# Reading a nanobody interface, one mutation at a time

The target is an ABM domain-containing protein from Bacteroidota.

Target sequence: MVIEYIRYQVELSGREAFLAAYTQAAAQLDASPYCLTYQLSECLEEAGQFILRIEWTSAGEHLDGFRKSDLFPAFFAHVKGFFTSIQEMRHYQFIPLHGKKEPAA

Starting design, a nanobody: QVQLQESGGGLVQAGGSLRLSCAASGSIPDDFFTTWYRQAPGKQREWVATMFPNGDTDYASSVEGRFTLSRDNAKNTVYLQMNSLKPEDTAVYYCNLFGAYGQYWGQGTQVTVSS

Every structure here is modelled and every verdict on binding comes from a predicted interface score, not from an experiment. Residues are numbered sequentially along each chain.

## D31L and F33V

Both positions sit in CDR1 of the binder. In the starting design, the first parent, D31 rests against the target's L63, while F33 reaches R67, F72, F76 and F83. The mutations put leucine at 31 and valine at 33. Suppose someone swapped in both. Would that be a predicted upgrade for binding?

Result: No, a predicted downgrade, so the starting design remains the parent. L31 touches the target's L63 and K68, but V33 keeps only F72. The neighboring binder residue D30 also loses its salt bridge with K68. A likely reason is that valine is too small to replace the phenylalanine's broad contact, though the pair can't be separated.

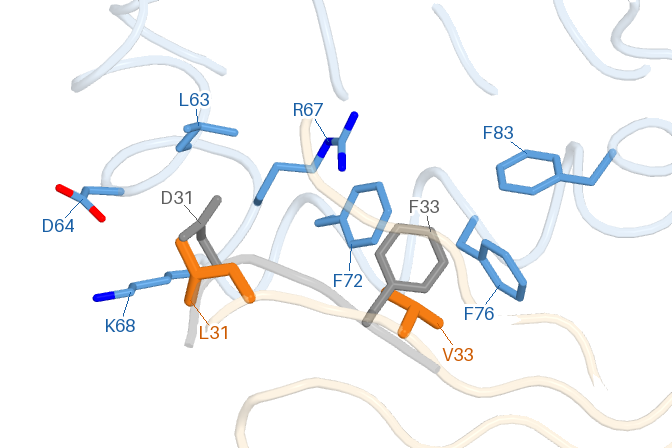
Close-up of D31L and F33V near target residues L63, D64, R67, K68, F72, F76 and F83, with the old side chains gray, the new ones orange and the target's residues blue. Here and below, any dashes link polar atoms that lie close in one sampled model; a bond that most other predictions lack is treated as absent in the text.

## Y101F

Y101, in CDR3, lies against the target's H91. Phenylalanine keeps the ring and drops the hydroxyl. Is the Y101F variant worth synthesizing if the goal is a design predicted to bind more tightly?

Result: Probably not; predicted binding looks unchanged, and the parent stays as it was. F101 still meets H91 and adds A59. The aromatic ring probably does most of the work in this pose, where the tyrosine's hydroxyl has no listed hydrogen bond to lose.

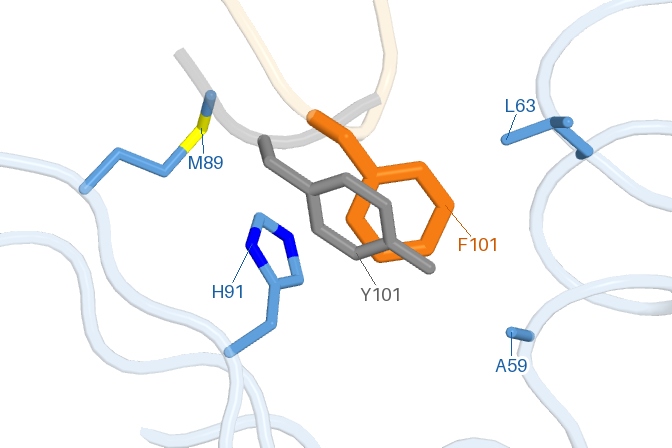
Close-up of Y101F near target residues A59, L63, M89 and H91.

## T35V and G99W

T35, in CDR1, makes only slight contact with the target's F76. G99, in CDR3, offers a backbone hydrogen bond to R67. One mutation makes position 35 greasier; the other puts a large aromatic side chain at 99. Tag the double variant with one of: better, worse, tie.

Result: Better, by prediction, and this design becomes the new parent. V35 now touches the target's F83, a sensible match of nonpolar side chains. W99 has no lasting contact with the target, and the hydrogen bond from G99 is gone. Nearby, D31 takes over the salt bridge with K68 that D30 had made. The two mutations arrive together, so neither can claim the gain.

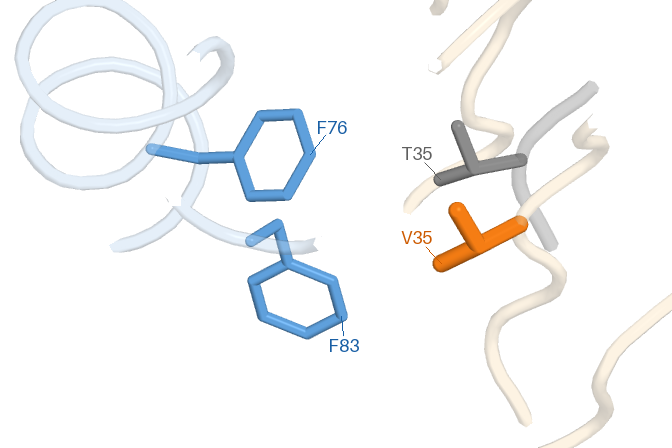
Close-up of T35V near target residues F76 and F83.

## D31N

In the current parent, D31 forms a salt bridge with the target's K68, although it also sits near the like-charged D64. Asparagine is about the same size but carries no charge. Is this variant expected to keep, gain or lose binding to the target?

Result: Predicted to lose binding, so the parent is kept. N31 gains a hydrogen bond to D64 and touches L63, while D30 picks up the salt bridge with K68. Even so, the exchange is predicted to cost affinity. Losing the negative charge at 31, opposite a lysine, is a plausible reason.

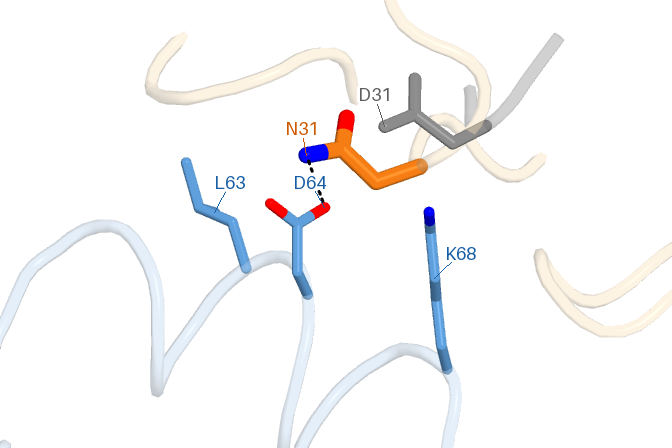
Close-up of D31N near target residues L63, D64 and K68.

## D56A and Q103Y

D56, in CDR2, touches the target's P73 but lies close to D70, another negative charge. Q103, in CDR3, only grazes M89. The mutations remove the charge at 56 and place an aromatic ring at 103. Is this variant predicted to bind the target more weakly than the running best, or more strongly?

Result: Probably neither; the two are predicted to be roughly equal, and the parent carries on. A56 has no steady contact with the target, while Y103 settles against M89. Elsewhere, D58 loses its salt bridge with K80. Gains and losses may offset one another, but the pair doesn't show what either mutation does alone.

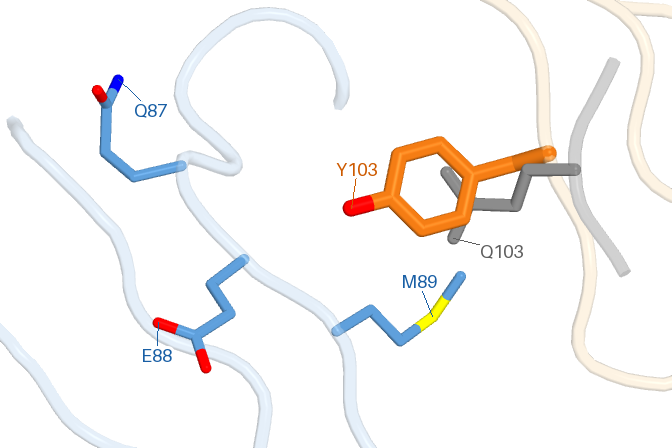
Close-up of Q103Y near target residues Q87, E88 and M89.

## F98L and A100G

Both residues are in CDR3. F98 lies against the target's F83, and A100 makes a backbone hydrogen bond to R67. Leucine at 98 is still nonpolar but loses the ring; glycine at 100 removes a methyl group. Suppose someone swapped in both. Would that be a predicted upgrade?

Result: No, a predicted downgrade, and the parent is unchanged. L98 loses F83 and makes only faint contact with R67. G100 keeps its backbone hydrogen bond. The contact lost at 98 is the more visible change, but the pair can't assign the blame.

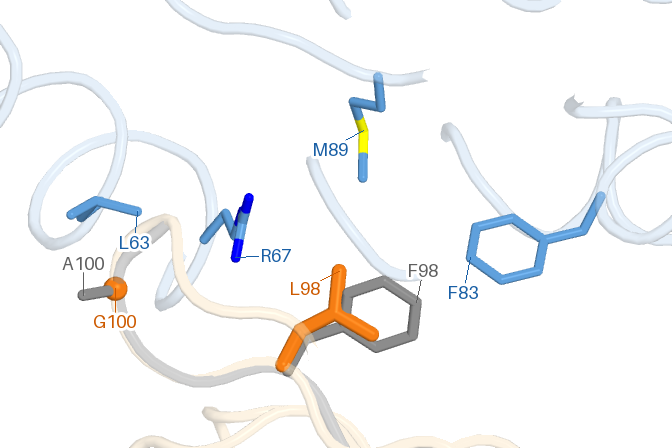
Close-up of F98L and A100G near target residues L63, R67, F83 and M89.

## T50V and Y101H

T50, in CDR2, touches the target's F76. Y101 now has a much fuller role than in the starting design: it contacts V2, A59, H62, L63 and H91, and hydrogen-bonds to H62. The mutations bring valine to 50 and histidine to 101. Is the double variant worth synthesizing in the hope of better predicted binding?

Result: No, it is predicted to bind much worse, so the parent holds. V50 keeps F76, but H101 loses all of the tyrosine's contacts and only brushes M89 and R90. Histidine's smaller, more polar ring may suit this mostly nonpolar pocket poorly, though T50V came along with it.

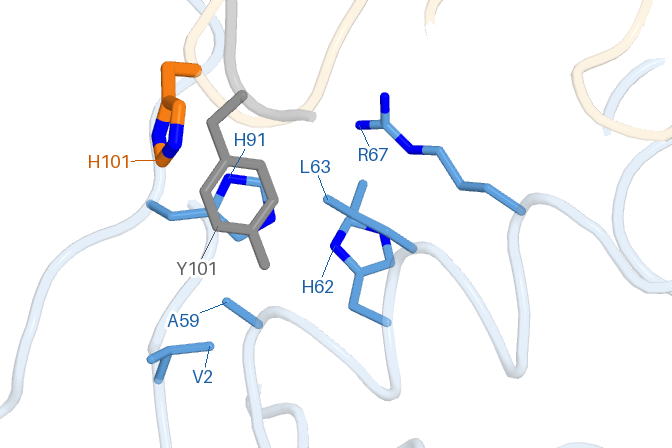
Close-up of Y101H near target residues V2, A59, H62, L63, R67 and H91.

## F52L and D56Y

F52, in CDR2, fits against the target's F72, P73 and F76. D56, in the same loop, touches P73 and sits near D70. Here the ring at 52 is removed and a new one is added at 56. Tag this variant: better, worse or tie?

Result: Worse, and by a large predicted margin; the parent stays. The model can't place either new side chain with confidence, so there are no new contacts to interpret. Losing the aromatic ring at 52 is one possible cause, and the bulk of tyrosine at 56 is another.

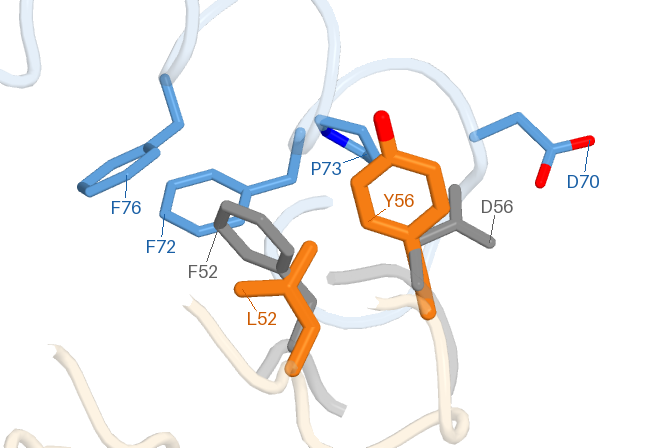
Close-up of F52L and D56Y near target residues D70, F72, P73 and F76.

## Y101M

This time Y101 changes alone. It starts with contacts to the target's V2, A59, H62, L63 and H91, plus the hydrogen bond to H62. Methionine is nonpolar and flexible, with no ring or hydroxyl. Is the variant expected to keep, gain or lose binding?

Result: Predicted to lose a great deal of binding, so the parent remains. M101 holds on to H91 only. In CDR1, D31 gives up its salt bridge with K68 and shifts to L63. Methionine probably can't replace both the tyrosine's ring contacts and its hydrogen bond.

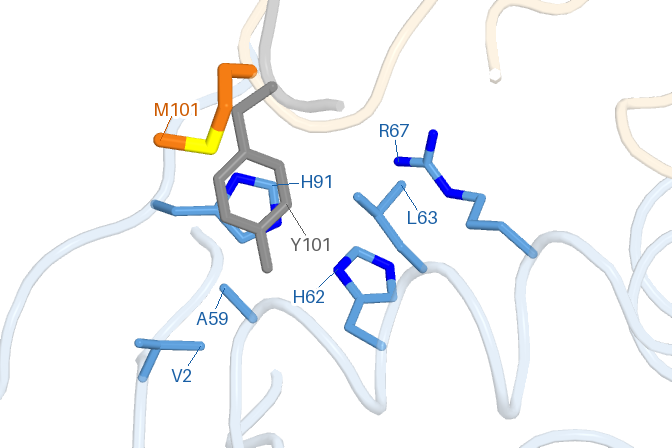
Close-up of Y101M near target residues V2, A59, H62, L63, R67 and H91.

## P53Y

P53, in CDR2, rests on the target's R67, K68 and F72. Tyrosine is larger and aromatic, and could in principle cover more surface. Is this variant predicted to be a weaker binder than the running best, or a stronger one?

Result: Weaker, by prediction, and the parent is retained. Y53 touches the same three residues, so the loss isn't visible at the position itself. Nearby, N54 loses its hydrogen bond to D70 and F33 loses R67. The larger side chain may disturb its neighbors.

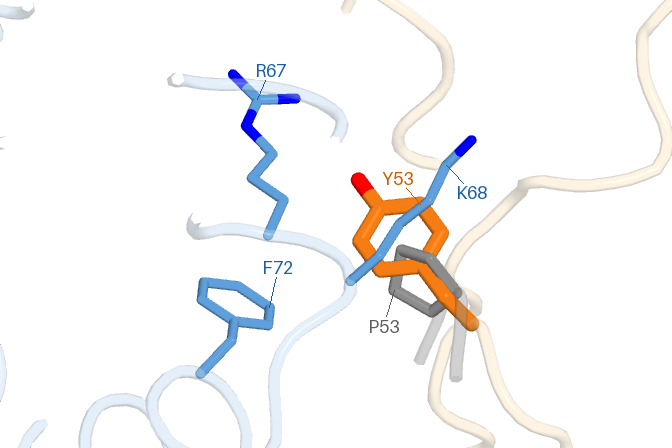
Close-up of P53Y near target residues R67, K68 and F72.

## P53I

The same proline, with the same contacts to the target's R67, K68 and F72, now becomes isoleucine, which is nonpolar and branched. Suppose someone swapped it in. Would that be a predicted upgrade?

Result: No, a predicted downgrade; the parent is still the one to beat. I53 keeps R67 and K68 but drops F72, and D58 loses its salt bridge with K80. As with tyrosine, a bulkier side chain brings no predicted benefit here.

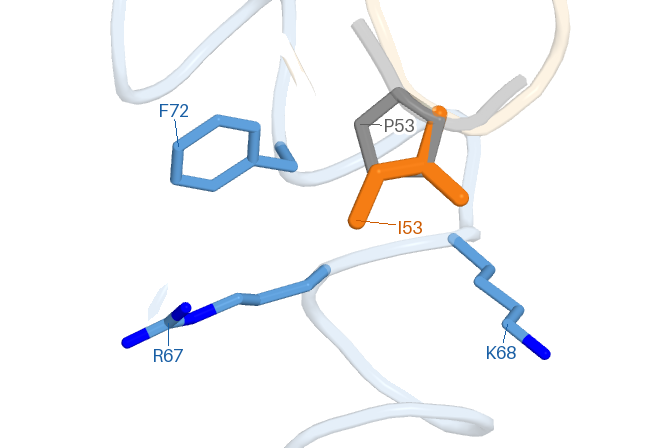
Close-up of P53I near target residues R67, K68 and F72.

## F52L and Y101W

Two aromatic positions change together. F52 contacts the target's F72, P73 and F76; Y101 contacts V2, A59, H62, L63 and H91, with its hydrogen bond to H62. Leucine removes one ring, while tryptophan enlarges the other. Is this variant worth synthesizing, judging by its predicted binding?

Result: No, it is predicted to bind far worse, and the parent stands. The whole binder shifts in the model. L52 keeps only P73, while W101 keeps V2, A59 and H91 but loses H62 and L63. Both sites lose contacts, so the damage can't be assigned to one of them.

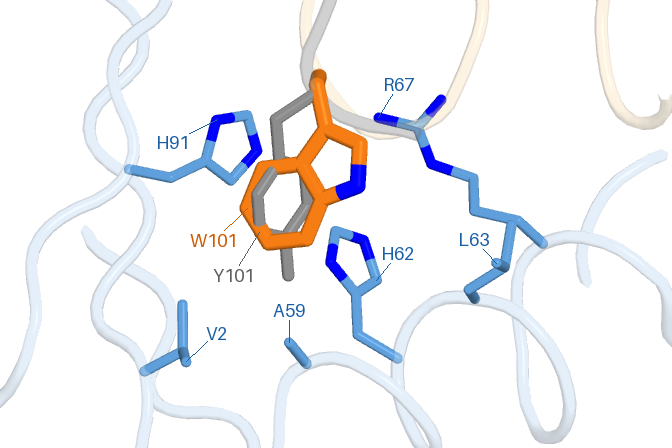
Close-up of Y101W near target residues V2, A59, H62, L63, R67 and H91.

## F52R

F52 now changes by itself, from a ring against the target's F72, P73 and F76 to a long, positively charged arginine. Tag the variant: better, worse or tie?

Result: Worse, by a large predicted margin, so the parent is untouched. The new side chain has no reliable position in the model. A charge is a poor match for this nonpolar patch, which probably explains much of the loss.

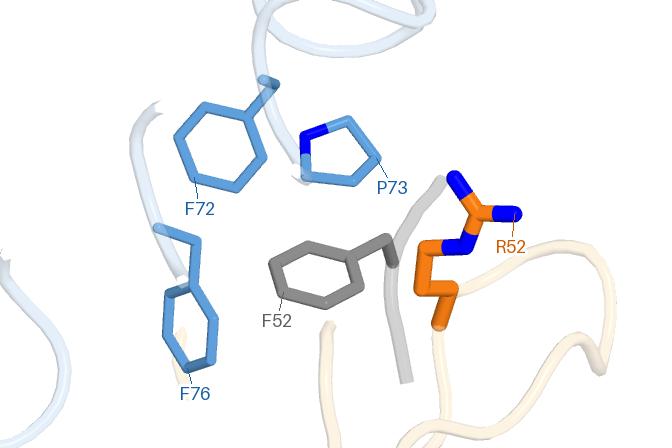
Close-up of F52R near target residues F72, P73 and F76.

## D58N and F98L

D58, in CDR2, forms a salt bridge with the target's K80, and F98 lies against F83. Asparagine removes the charge at 58; leucine removes the ring at 98. Is this variant expected to keep, gain or lose binding?

Result: Predicted to lose binding, and the parent goes forward unchanged. N58 has no steady contact with the target, and L98 trades F83 for R67. Losing the salt bridge, the ring or both could be responsible.

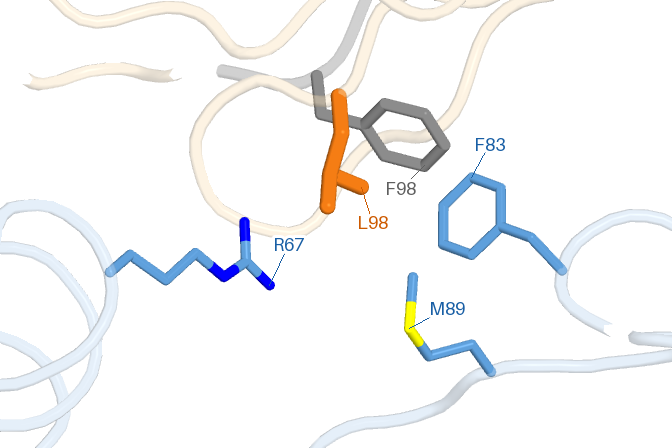
Close-up of F98L near target residues R67, F83 and M89.

## F33D and V35K

These CDR1 residues face nonpolar parts of the target: F33 touches F72 as well as R67, and V35 touches F83. The mutations introduce a negative charge at 33 and a positive one at 35. Is the variant predicted to be a weaker binder than the parent, or a stronger one?

Result: Weaker, by a wide predicted margin; the parent survives. Neither new side chain is placed with confidence. Charges facing phenylalanines are a likely problem, though the two mutations can't be judged separately.

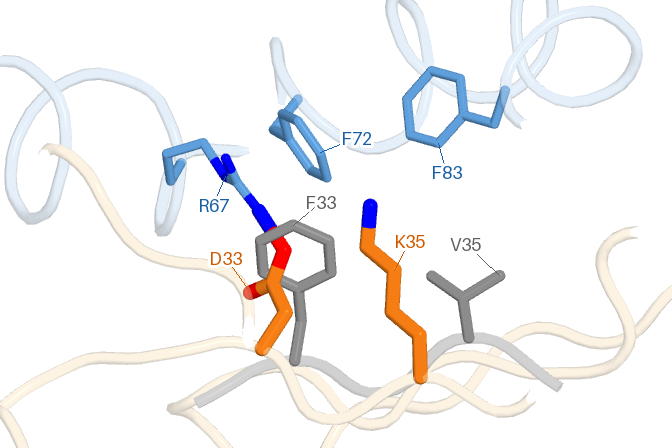
Close-up of F33D and V35K near target residues R67, F72 and F83.

## D56G

D56 touches the target's P73 while sitting close to the like-charged D70. Glycine removes the side chain altogether. Suppose someone swapped it in. Would that be a predicted upgrade?

Result: No, a predicted downgrade, so the parent keeps its place. G56 makes no steady contact, N54 loses its hydrogen bond to D70, and D31 loses its salt bridge with K68. Relieving the charge clash evidently isn't enough; glycine's added flexibility in the loop may contribute.

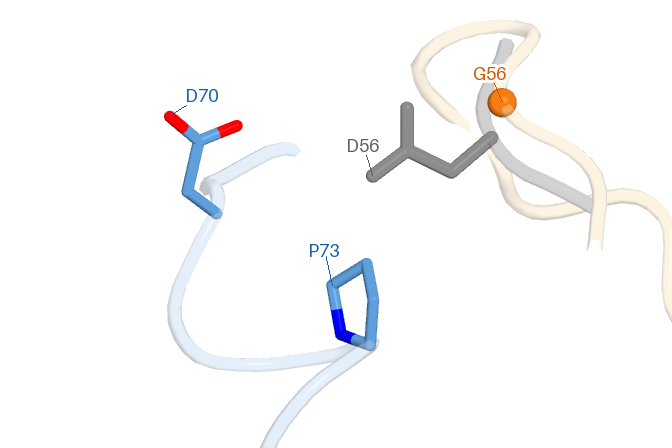
Close-up of D56G near target residues D70 and P73.

## F98L and Y101M

Two CDR3 rings are replaced by flexible nonpolar side chains. F98 touches the target's F83, and Y101 has its broad set of contacts with V2, A59, H62, L63 and H91, along with its hydrogen bond to H62. Is the double variant worth synthesizing, judging by its predicted binding?

Result: No, it is predicted to bind much worse, and the parent is kept. L98 actually touches more here, reaching R67, F83 and M89, but M101 retains only H91. The loss around 101 is the likelier cause, since Y101M alone is also predicted to be far worse.

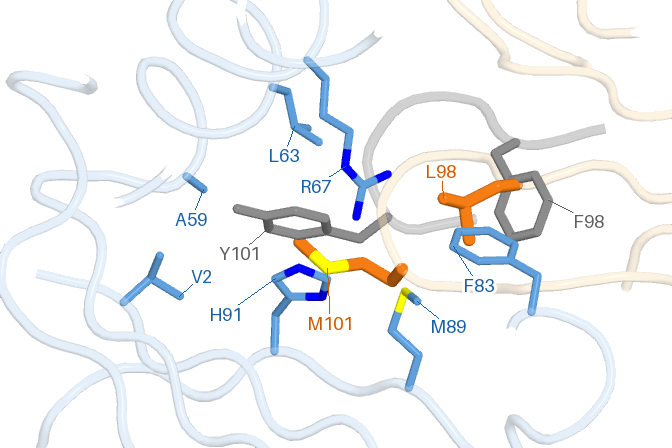
Close-up of F98L and Y101M near target residues V2, A59, L63, R67, F83, M89 and H91.

## N54G

N54, in CDR2, hydrogen-bonds to the target's D70. Glycine has no side chain with which to do so. Tag the variant: better, worse or tie?

Result: Worse, with a large predicted loss, and the parent stays in place. G54 has no steady contact with the target, and D31 loses its salt bridge with K68. The missing hydrogen bond is a likely part of the cost.

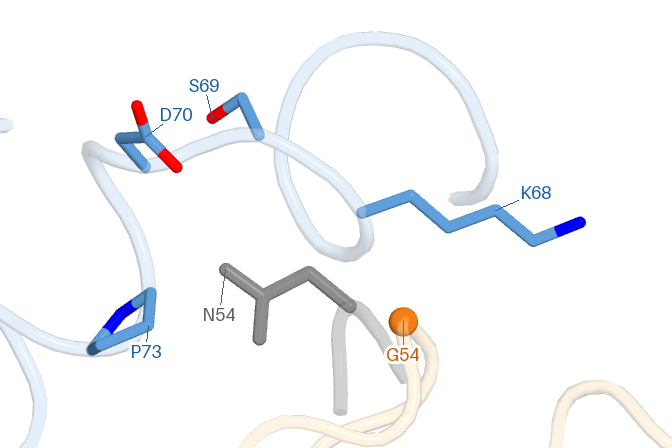
Close-up of N54G near target residues K68, S69, D70 and P73.

## A100G

A100 makes its hydrogen bond to the target's R67 through the backbone, so the side chain isn't needed for it. Glycine removes only a methyl group. Is this variant expected to keep, gain or lose binding?

Result: Predicted to gain binding, and it becomes the new parent. G100 keeps the bond to R67, and the framework residue Q44 gains a hydrogen bond to E11. These contacts don't fully explain the improvement. The result does clarify the earlier F98L and A100G pair: with glycine favorable alone, the predicted loss there points to leucine at 98.

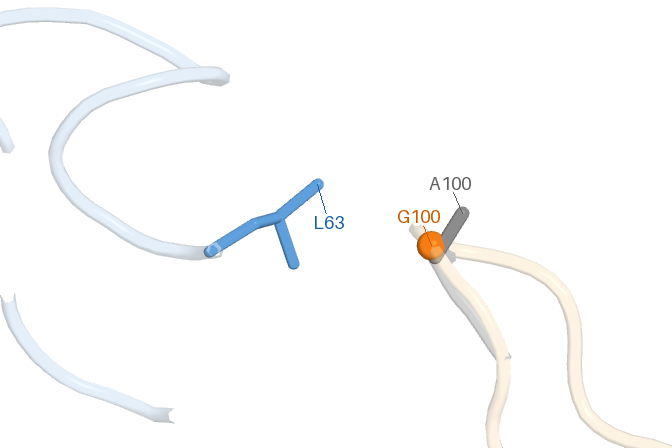
Close-up of A100G near target residue L63.

## The best design

The overall best carries T35V, G99W and A100G, and is predicted to bind far better than the starting design.

Final design: QVQLQESGGGLVQAGGSLRLSCAASGSIPDDFFTVWYRQAPGKQREWVATMFPNGDTDYASSVEGRFTLSRDNAKNTVYLQMNSLKPEDTAVYYCNLFWGYGQYWGQGTQVTVSS

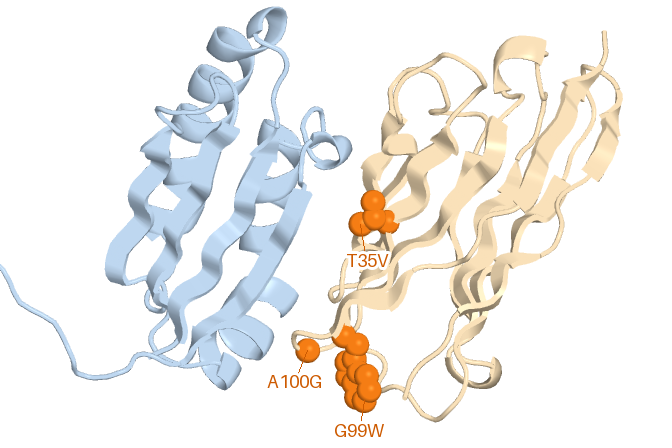
The whole final complex, with the target pale blue, the binder pale orange and the side chains that differ from the start shown as orange spheres.

## What this target wants from a binder

The predictions favor aromatic side chains over the target's nonpolar surface. F52 covers F72, P73 and F76, and arginine there is heavily penalized; leucine also fares badly, but only in pairs. F33 and V35 belong to the same greasy region, where charges should be avoided. F98 is best left as phenylalanine.

Position 101 wants tyrosine. Phenylalanine ties in the starting design, but that was before tyrosine gained its wider contacts. Methionine alone is far worse, and histidine and tryptophan fail in pairs.

Around the rim, the predictions favor a negative charge at D31 facing K68, and asparagine at 54 facing D70. D58 pairs with K80, but its own value remains unsettled. P53 should stay compact, as both larger replacements lose. D56 tolerates alanine alongside Q103Y, but not glycine alone.

At position 100, small is best: glycine keeps the backbone bond to R67. The predicted benefit of T35V and G99W is known only for the pair, so they are safest kept together.